Client: A phenylalanine on one of the target's strands meets both helices of my 65-residue minibinder. The target is the ATP synthase epsilon chain from Kushneria.

Target sequence: MATMQCNIVSAERNIFAGEVERVVAISVLGELGILRGHEPTLTELKPGPVRIIHDGGEEEIYFVSGGFLEVQPNMVIVLADSADRARDLDAAEAEKARDEARSALQGKNSEMDYQQALAEIEAATARLRTLSQLRNRRGNS

Starting binder: PYTEEELRLLAASFKLIRKLKRLIAAVRKYMKERGGSPEIEELLDAAEEESQESMAYVIEVFSRR

Predicted complex (target, then binder):
């Protein structure tokens, strides 16, 4: 009875789905601890851990790179940019993430970053427009 | 309530909205320091409007369910 439905999802996959007692996440406005009956809330998440506490006290931790948290009295949805279970992350993945960040810094300069950012803005805007049209036109074809 | 496909489409939308917000802010900061152009300002305004409209849609979807 003291549980709620929790989903953690990214664009690429469903990361977690199940009944949980408590979810703890780091919002841009501060840390949130969510139990069944929590008032409706929609907030942006900072990069950081999302802790899932199951009935009986077992805990799972997911690292999310950012996203949004939607809370209703009987469910919690995390829409993550990316997320992985902390148990599945290891030294190799941490090293890979560090290497990718290092490579990005080495290959960038302010002028190249500016033109690339404009191109990415145009591409992301077009993709977002397309996604909105597809959802708004459900069954239209 | 939500299908897995619906959740993933919402996640994709939020990811793009967050990317746009970050990139627009970065470009505006750059233009403030170096000057911009009306064409680039129109591009940024259109992208911001699309991002805001998409966010409002997602909020409306969550409010209905």

What surrounds that residue?

Consultant: That is target F68, which touches binder F14 and R18 from the first helix and M55 from the second. With target L42, I77 and L79, it forms a hydrophobic surface bordered by the acids E44, E70 and D81. The binder also lies against a helical region of the target, including Y114, I121, L128 and R135. The structures and outcomes here are computed, not measured, so read every binding effect as a prediction.

Client: What does R34E, in the binder's first helix, do?

Consultant: Predicted binding is essentially unchanged. Binder R34 only grazes target E111, and the glutamate finds no lasting partner, so this peripheral contact seems to matter little. The starting sequence remains the working design.

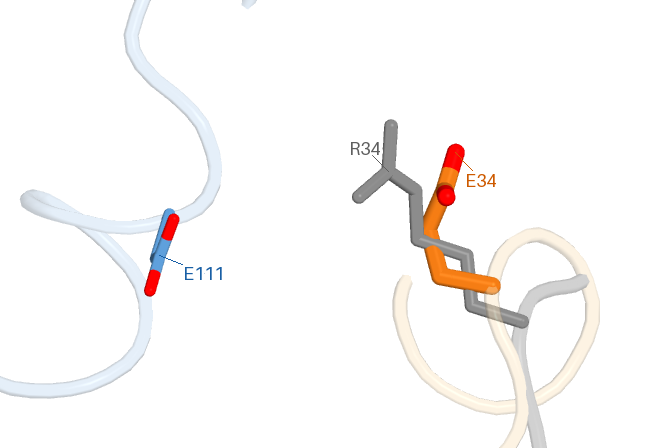
R34E near target E111, with the old side chain gray, the new one orange and target residues blue. These views use one predicted model apiece and draw its polar contacts as dashes; the text follows the consensus of the predictions, so the two can differ.

Client: How about K15E with K19L, in the same helix?

Consultant: The pair is computed to be unfavorable and is dropped. Binder K15 forms a salt bridge with target E12 and touches D81, while binder K19 rests against target E120. The variant cannot be placed reliably. A glutamate facing acids would plausibly be repelled, but the loss of K19 may also contribute.

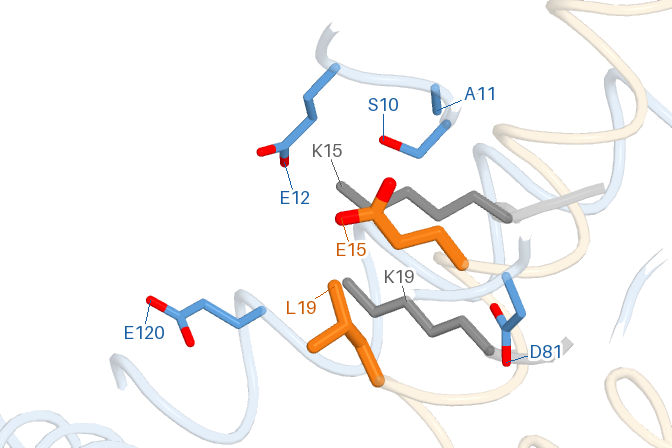
K15E and K19L with target E12, D81 and E120.

Client: And V61E, in the second helix?

Consultant: The modelled interface improves, and V61E enters the working design. The valine has no stable contact, whereas the glutamate just reaches target R135. Next door, binder F62 leaves target L79 and meets P40 and T41. Either charge attraction or that shift could explain the gain.

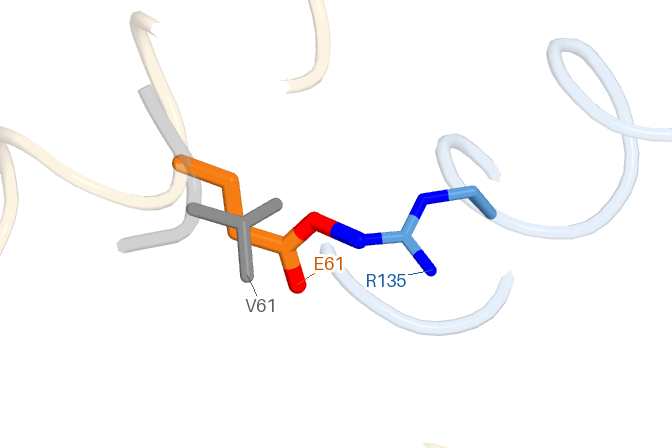
V61E beside target R135.

Client: What happens with I17R and K19H?

Consultant: They make a poorer predicted binder, so neither stays. In the first helix, I17 lies against target L128 and K19 now only brushes target E120. No dependable arrangement emerges for the variant. Putting a charge against leucine is a plausible cost, though the trial does not separate the mutations.

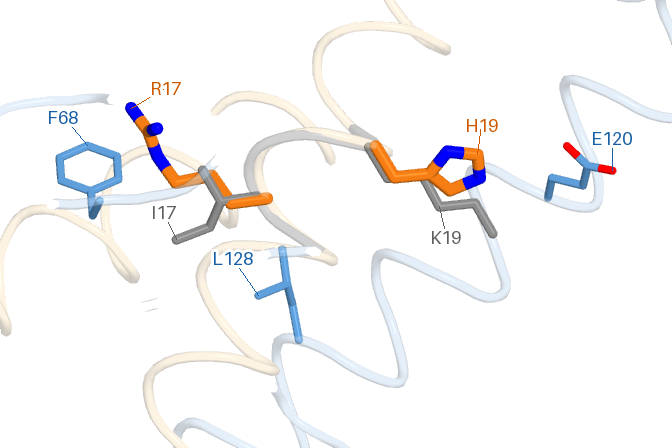
I17R and K19H with target F68, E120 and L128.

Client: Suppose the first helix takes R18K and Y30R.

Consultant: The modelled interface is no better or worse, and the working design stands. Binder R18 pairs with target E44 and D81 and lies along G66, G67 and F68; lysine keeps only the D81 salt bridge. Binder R30 reaches target Y114, which Y30 no longer touches steadily. A loss and a gain may be cancelling.

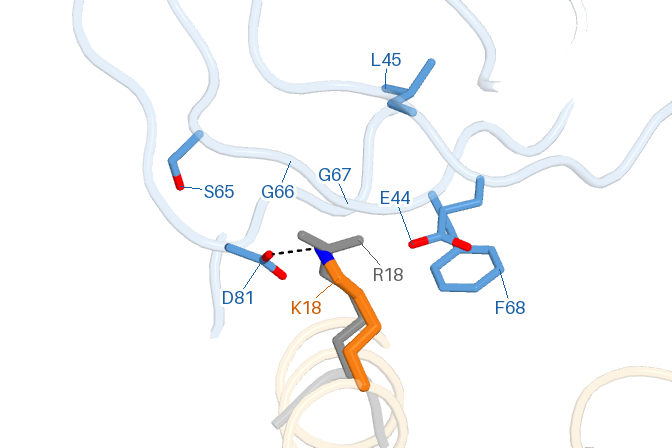
R18K among target E44, G66, G67, F68 and D81.

Client: What if Y30R comes with L16I instead?

Consultant: This gives a better predicted binder, and both are carried forward. Binder I16 touches target A124, R127 and L128, just as the leucine does. Binder R30 settles against target Y114 and hydrogen bonds to the backbone of S110, while binder V27 gains contact with target I121. Arginine's reach and polar tip seem suited to this edge, but neither mutation is tested alone.

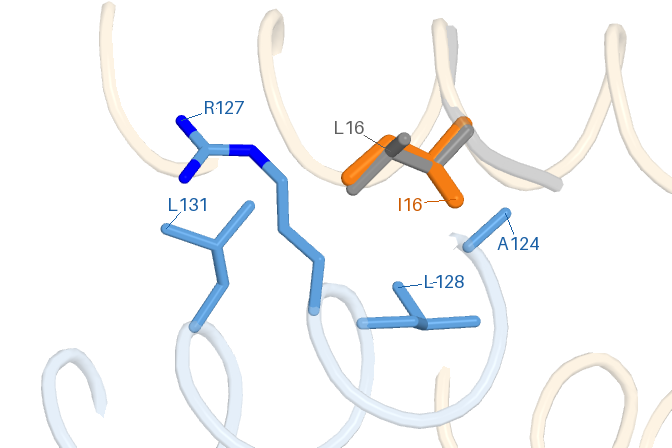
L16I against target A124, R127, L128 and L131.

Client: How do K21Q and I24V fare, in that same helix?

Consultant: The modelled interface deteriorates sharply, and both are discarded. Glutamine gives up the salt bridge from binder K21 to target E44, while binder position 24 skims target I121 with either side chain. The missing charge is the more visible explanation, although the smaller valine might also loosen the binder's own core.

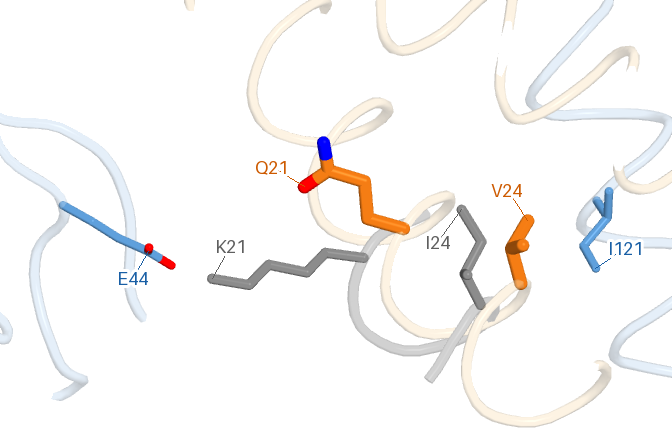
K21Q and I24V with target E44 and I121.

Client: What about V27M, a turn farther along?

Consultant: It is computed to be strongly unfavorable, so valine stays. Binder V27 nestles among target Y114, L118 and I121. Methionine trades I121 for A117, and binder L23 loses its own contact with target A117. The longer chain probably crowds a space sized for a compact residue.

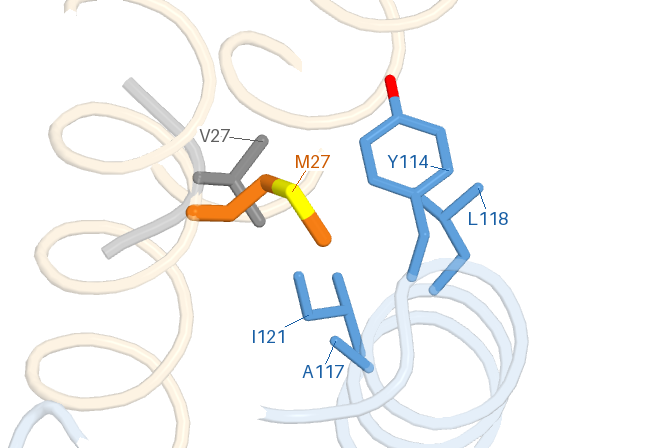
V27M among target Y114, A117, L118 and I121.

Client: Does E4M, early in the first helix, change anything?

Consultant: It is computed to be neutral and is not adopted. Methionine still touches target N14 but cannot keep the glutamate's hydrogen bond to it, which suggests that the bond is dispensable.

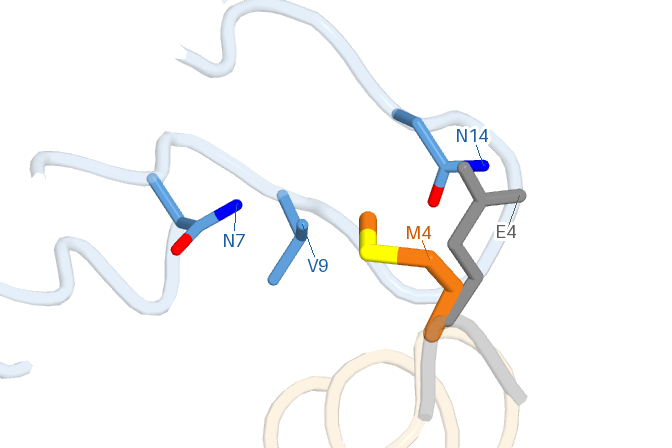
E4M near target N7, V9 and N14.

Client: And E4M together with L7Y?

Consultant: The modelled interface improves, and both join the working design. Binder L7 touches target N7, V9 and I77, whereas the tyrosine lies across target I77 and L79. Binder M4 moves to target N7, and binder R8 now hydrogen bonds to target N14. Since E4M alone is neutral, the tyrosine likely drives the gain, perhaps with methionine's help. A broad ring should cover these hydrophobic strand residues well.

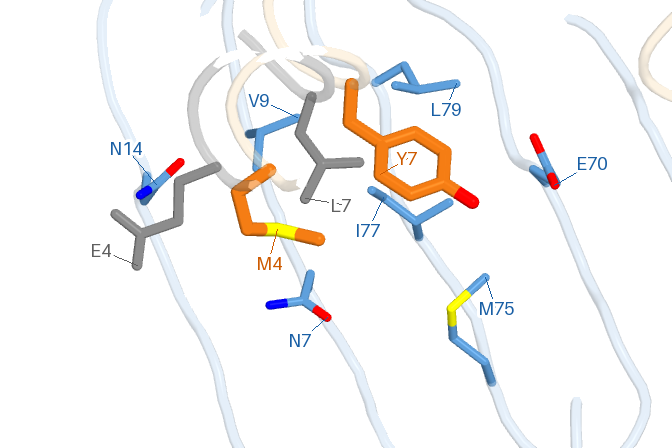
L7Y and E4M with target N7, N14, I77 and L79.

Client: What comes of combining R18M, S51N and R65E?

Consultant: A far poorer predicted binder, which is set aside. Binder R18 pairs with target E44 and D81, binder S51 in the second helix lightly meets target L128, and the binder's terminal R65 pairs with target E70. The variant has no trustworthy placement. Removing positive charges from this acidic border and adding an acid is a likely cause, but the blame cannot be divided.

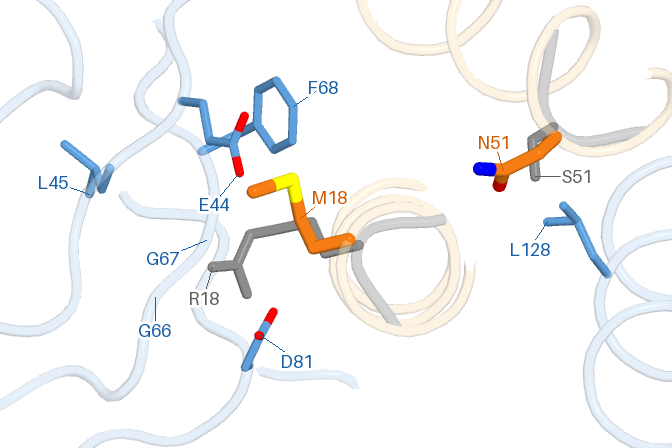
R18M and S51N overlaid on the earlier design's pose, with target E44, F68, D81 and L128.

Client: How does Y7A with R65A turn out?

Consultant: The pair is computed to be highly unfavorable, and the working design is unchanged. Binder A7 touches target V9 instead of covering I77 and L79. Binder A65 loses the salt bridge to target E70 and scarcely reaches Q72. Lost hydrophobic cover and lost charge pairing could each be costly.

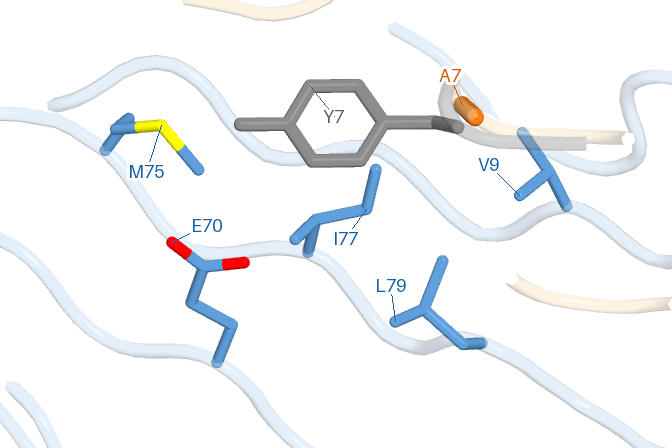
Y7A with target V9, I77 and L79.

Client: What does F62L do, late in the second helix?

Consultant: The modelled interface deteriorates greatly, so phenylalanine is retained. Its ring spans target P40, T41, L42 and E70; leucine keeps L42 but turns toward F68 and L79. Farther away, binder R8 loses its hydrogen bond to target N14. The ring may help seat the whole binder in a way that hydrophobicity alone cannot.

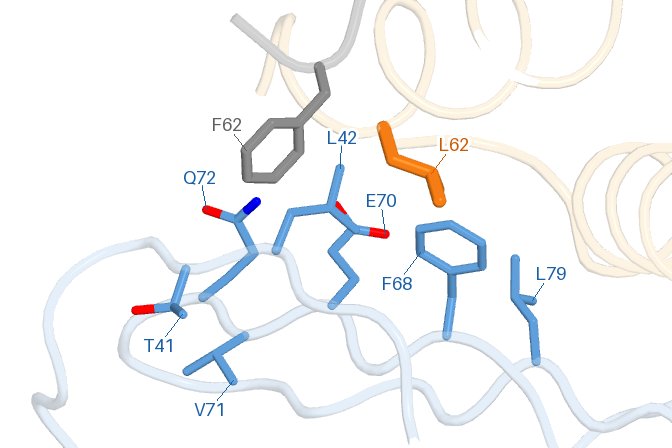
F62L among target T41, L42, F68, E70 and L79.

Client: And Y57E, in the same helix?

Consultant: Predicted binding holds about level, so the mutation is not taken up. Tyrosine rests against target R135, and glutamate forms a salt bridge with it instead. The two ways of engaging arginine appear comparable here.

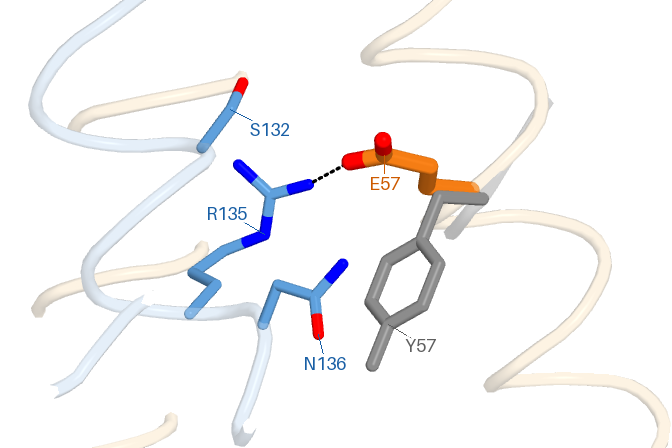
Y57E near target S132 and R135.

Client: What if A25E and E50Q accompany Y57E?

Consultant: The combination is computed to be favorable, and all three pass into the working design. Binder E25, in the first helix, has no steady partner on the target. In the second, Q50 keeps the glutamate's contacts with target T125, L128 and R129, replacing the R129 salt bridge with a hydrogen bond. Binder E57 now hydrogen bonds to target S132. Y57E alone is neutral, so at least one companion seems necessary, but the contacts do not clearly explain the gain.

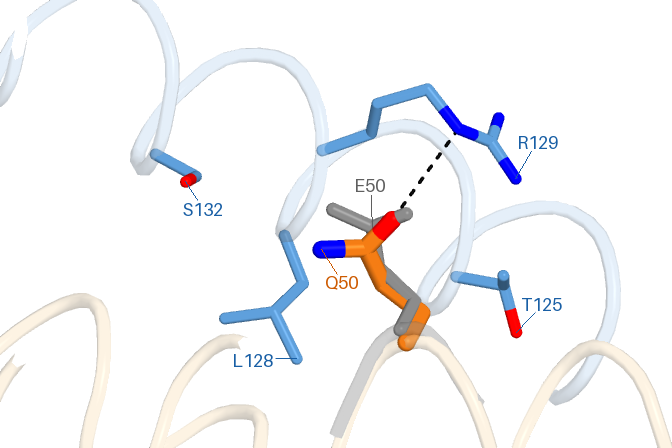
E50Q with target T125, L128, R129 and S132.

Client: How does R65H fare on its own?

Consultant: It yields a much poorer predicted binder and is rejected. The salt bridge from the binder's tail to target E70 disappears, leaving histidine in faint contact with target Q72. Histidine is shorter and mostly uncharged, so a long, positive side chain seems important. That also fits the trials containing R65E and R65A.

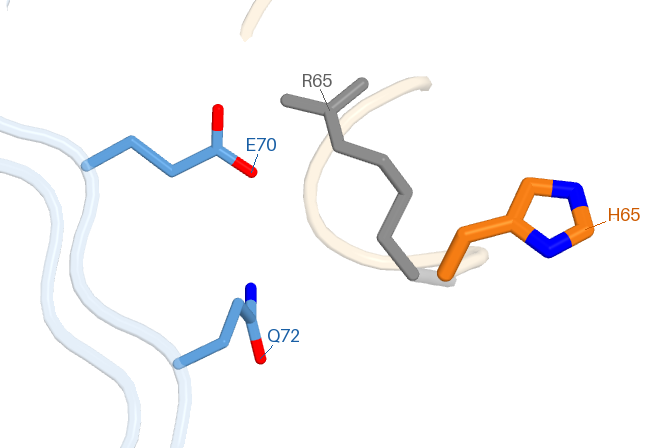
R65H near target E70 and Q72.

Client: What about R8L, back in the first helix?

Consultant: The modelled interface deteriorates severely, and arginine stays. Binder R8 lies along target A11 and R13 and hydrogen bonds to N14. With leucine, the binder's position becomes uncertain. This rather polar turn probably calls for reach and hydrogen bonding that leucine lacks.

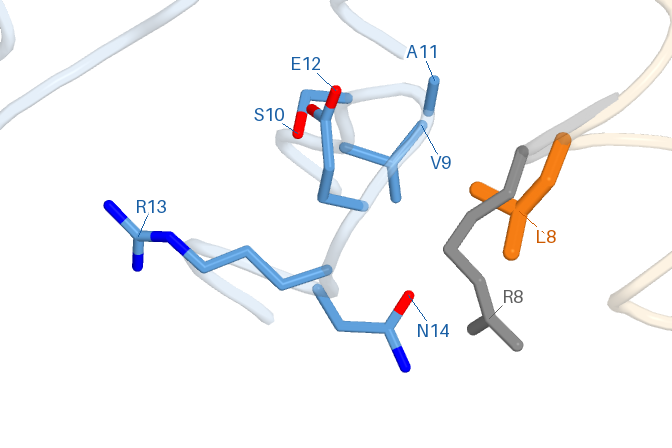
R8L overlaid on the earlier design's pose, with target A11, R13 and N14.

Client: And K19N with I40V, one in each helix?

Consultant: Together they are computed to be very unfavorable, and neither is kept. Asparagine loses the salt bridge from binder K19 to target E120, though it also removes a positive charge near target R127. Binder V40 keeps target L118 but no longer reaches Y114. Either shortening could weaken the predicted hold on the target's helical region.

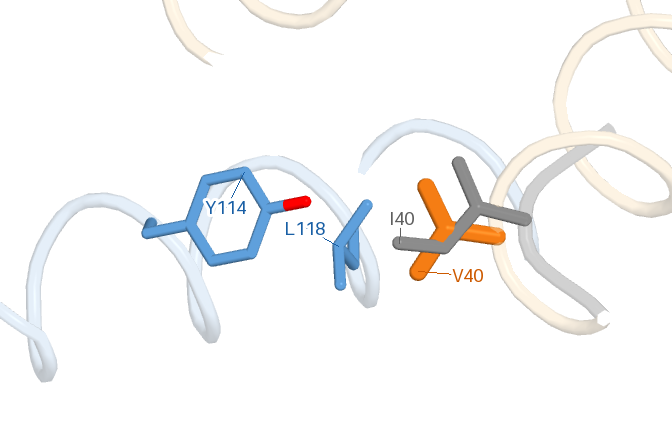
I40V beside target Y114 and L118.

Client: What do R8V and L9F do?

Consultant: They produce a far poorer predicted binder and are left out. Binder R8 engages target A11, R13 and N14, while binder L9 lies against target R135 and R138. The variant's contacts cannot be assigned with confidence. Given R8L, losing arginine may be explanation enough, so the effect of L9F remains unknown.

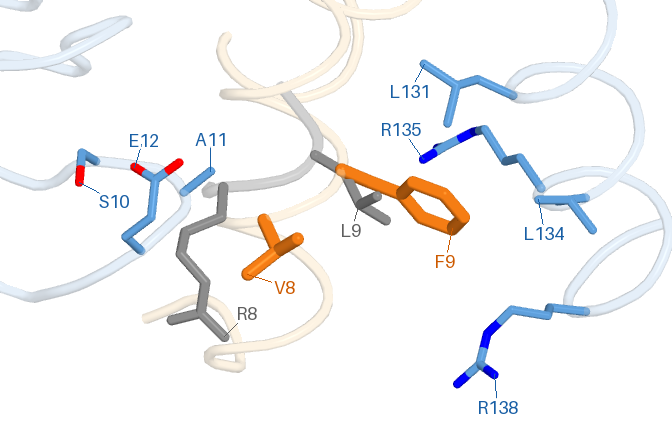
R8V and L9F overlaid on the earlier design's pose, with target A11, R135 and R138.

Client: Which design comes out best overall?

Consultant: The working design carrying E4M, L7Y, L16I, A25E, Y30R, E50Q, Y57E and V61E. It is a far better predicted binder than the start, with a confidently modelled interface.

Its sequence: PYTMEEYRLLAASFKIIRKLKRLIEAVRKRMKERGGSPEIEELLDAAEEQSQESMAEVIEEFSRR

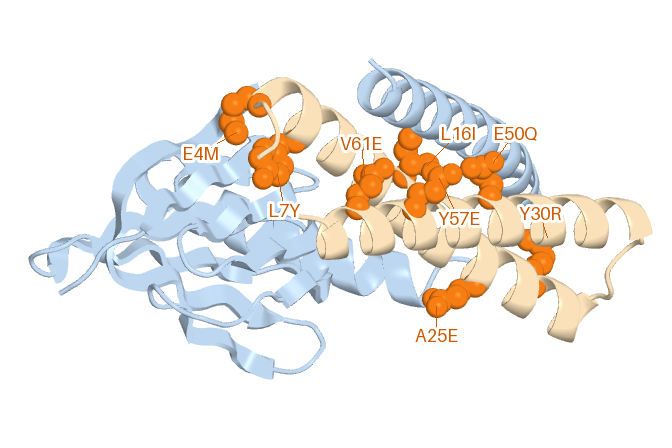
The final complex, with the target pale blue, the binder pale orange and side chains that differ from the start as orange spheres.

Client: So what does this target want from a binder?

Consultant: The predictions favor aromatic cover over its strands: binder Y7 on target I77 and L79, and binder F62 by target P40, T41 and L42. Binder F14 covers target F68, although no trial tests it. Along the target's helices, they favor aliphatic side chains, with binder I16 and I17 against target L128 and a compact V27 against target Y114, L118 and I121.

Around these patches, they favor positive binder residues facing target acids: K15 toward E12, R18 toward E44 and D81, K19 toward E120, K21 toward E44, and R65 toward E70. Only R65 is tested alone, and lysine appears tolerable at position 18 alongside Y30R. Arginine is also preferred at binder position 8, where it hydrogen bonds to target N14. Near target R129, S132 and R135, polar or acidic residues suit binder positions 50, 57 and 61.

The predictions argue against removing or reversing those positive charges, putting aliphatic residues at binder position 8, lengthening V27 or giving up the ring of F62. A new salt bridge is no guarantee of a gain, as Y57E shows, and a mutation that is neutral alone may still belong in a favorable combination.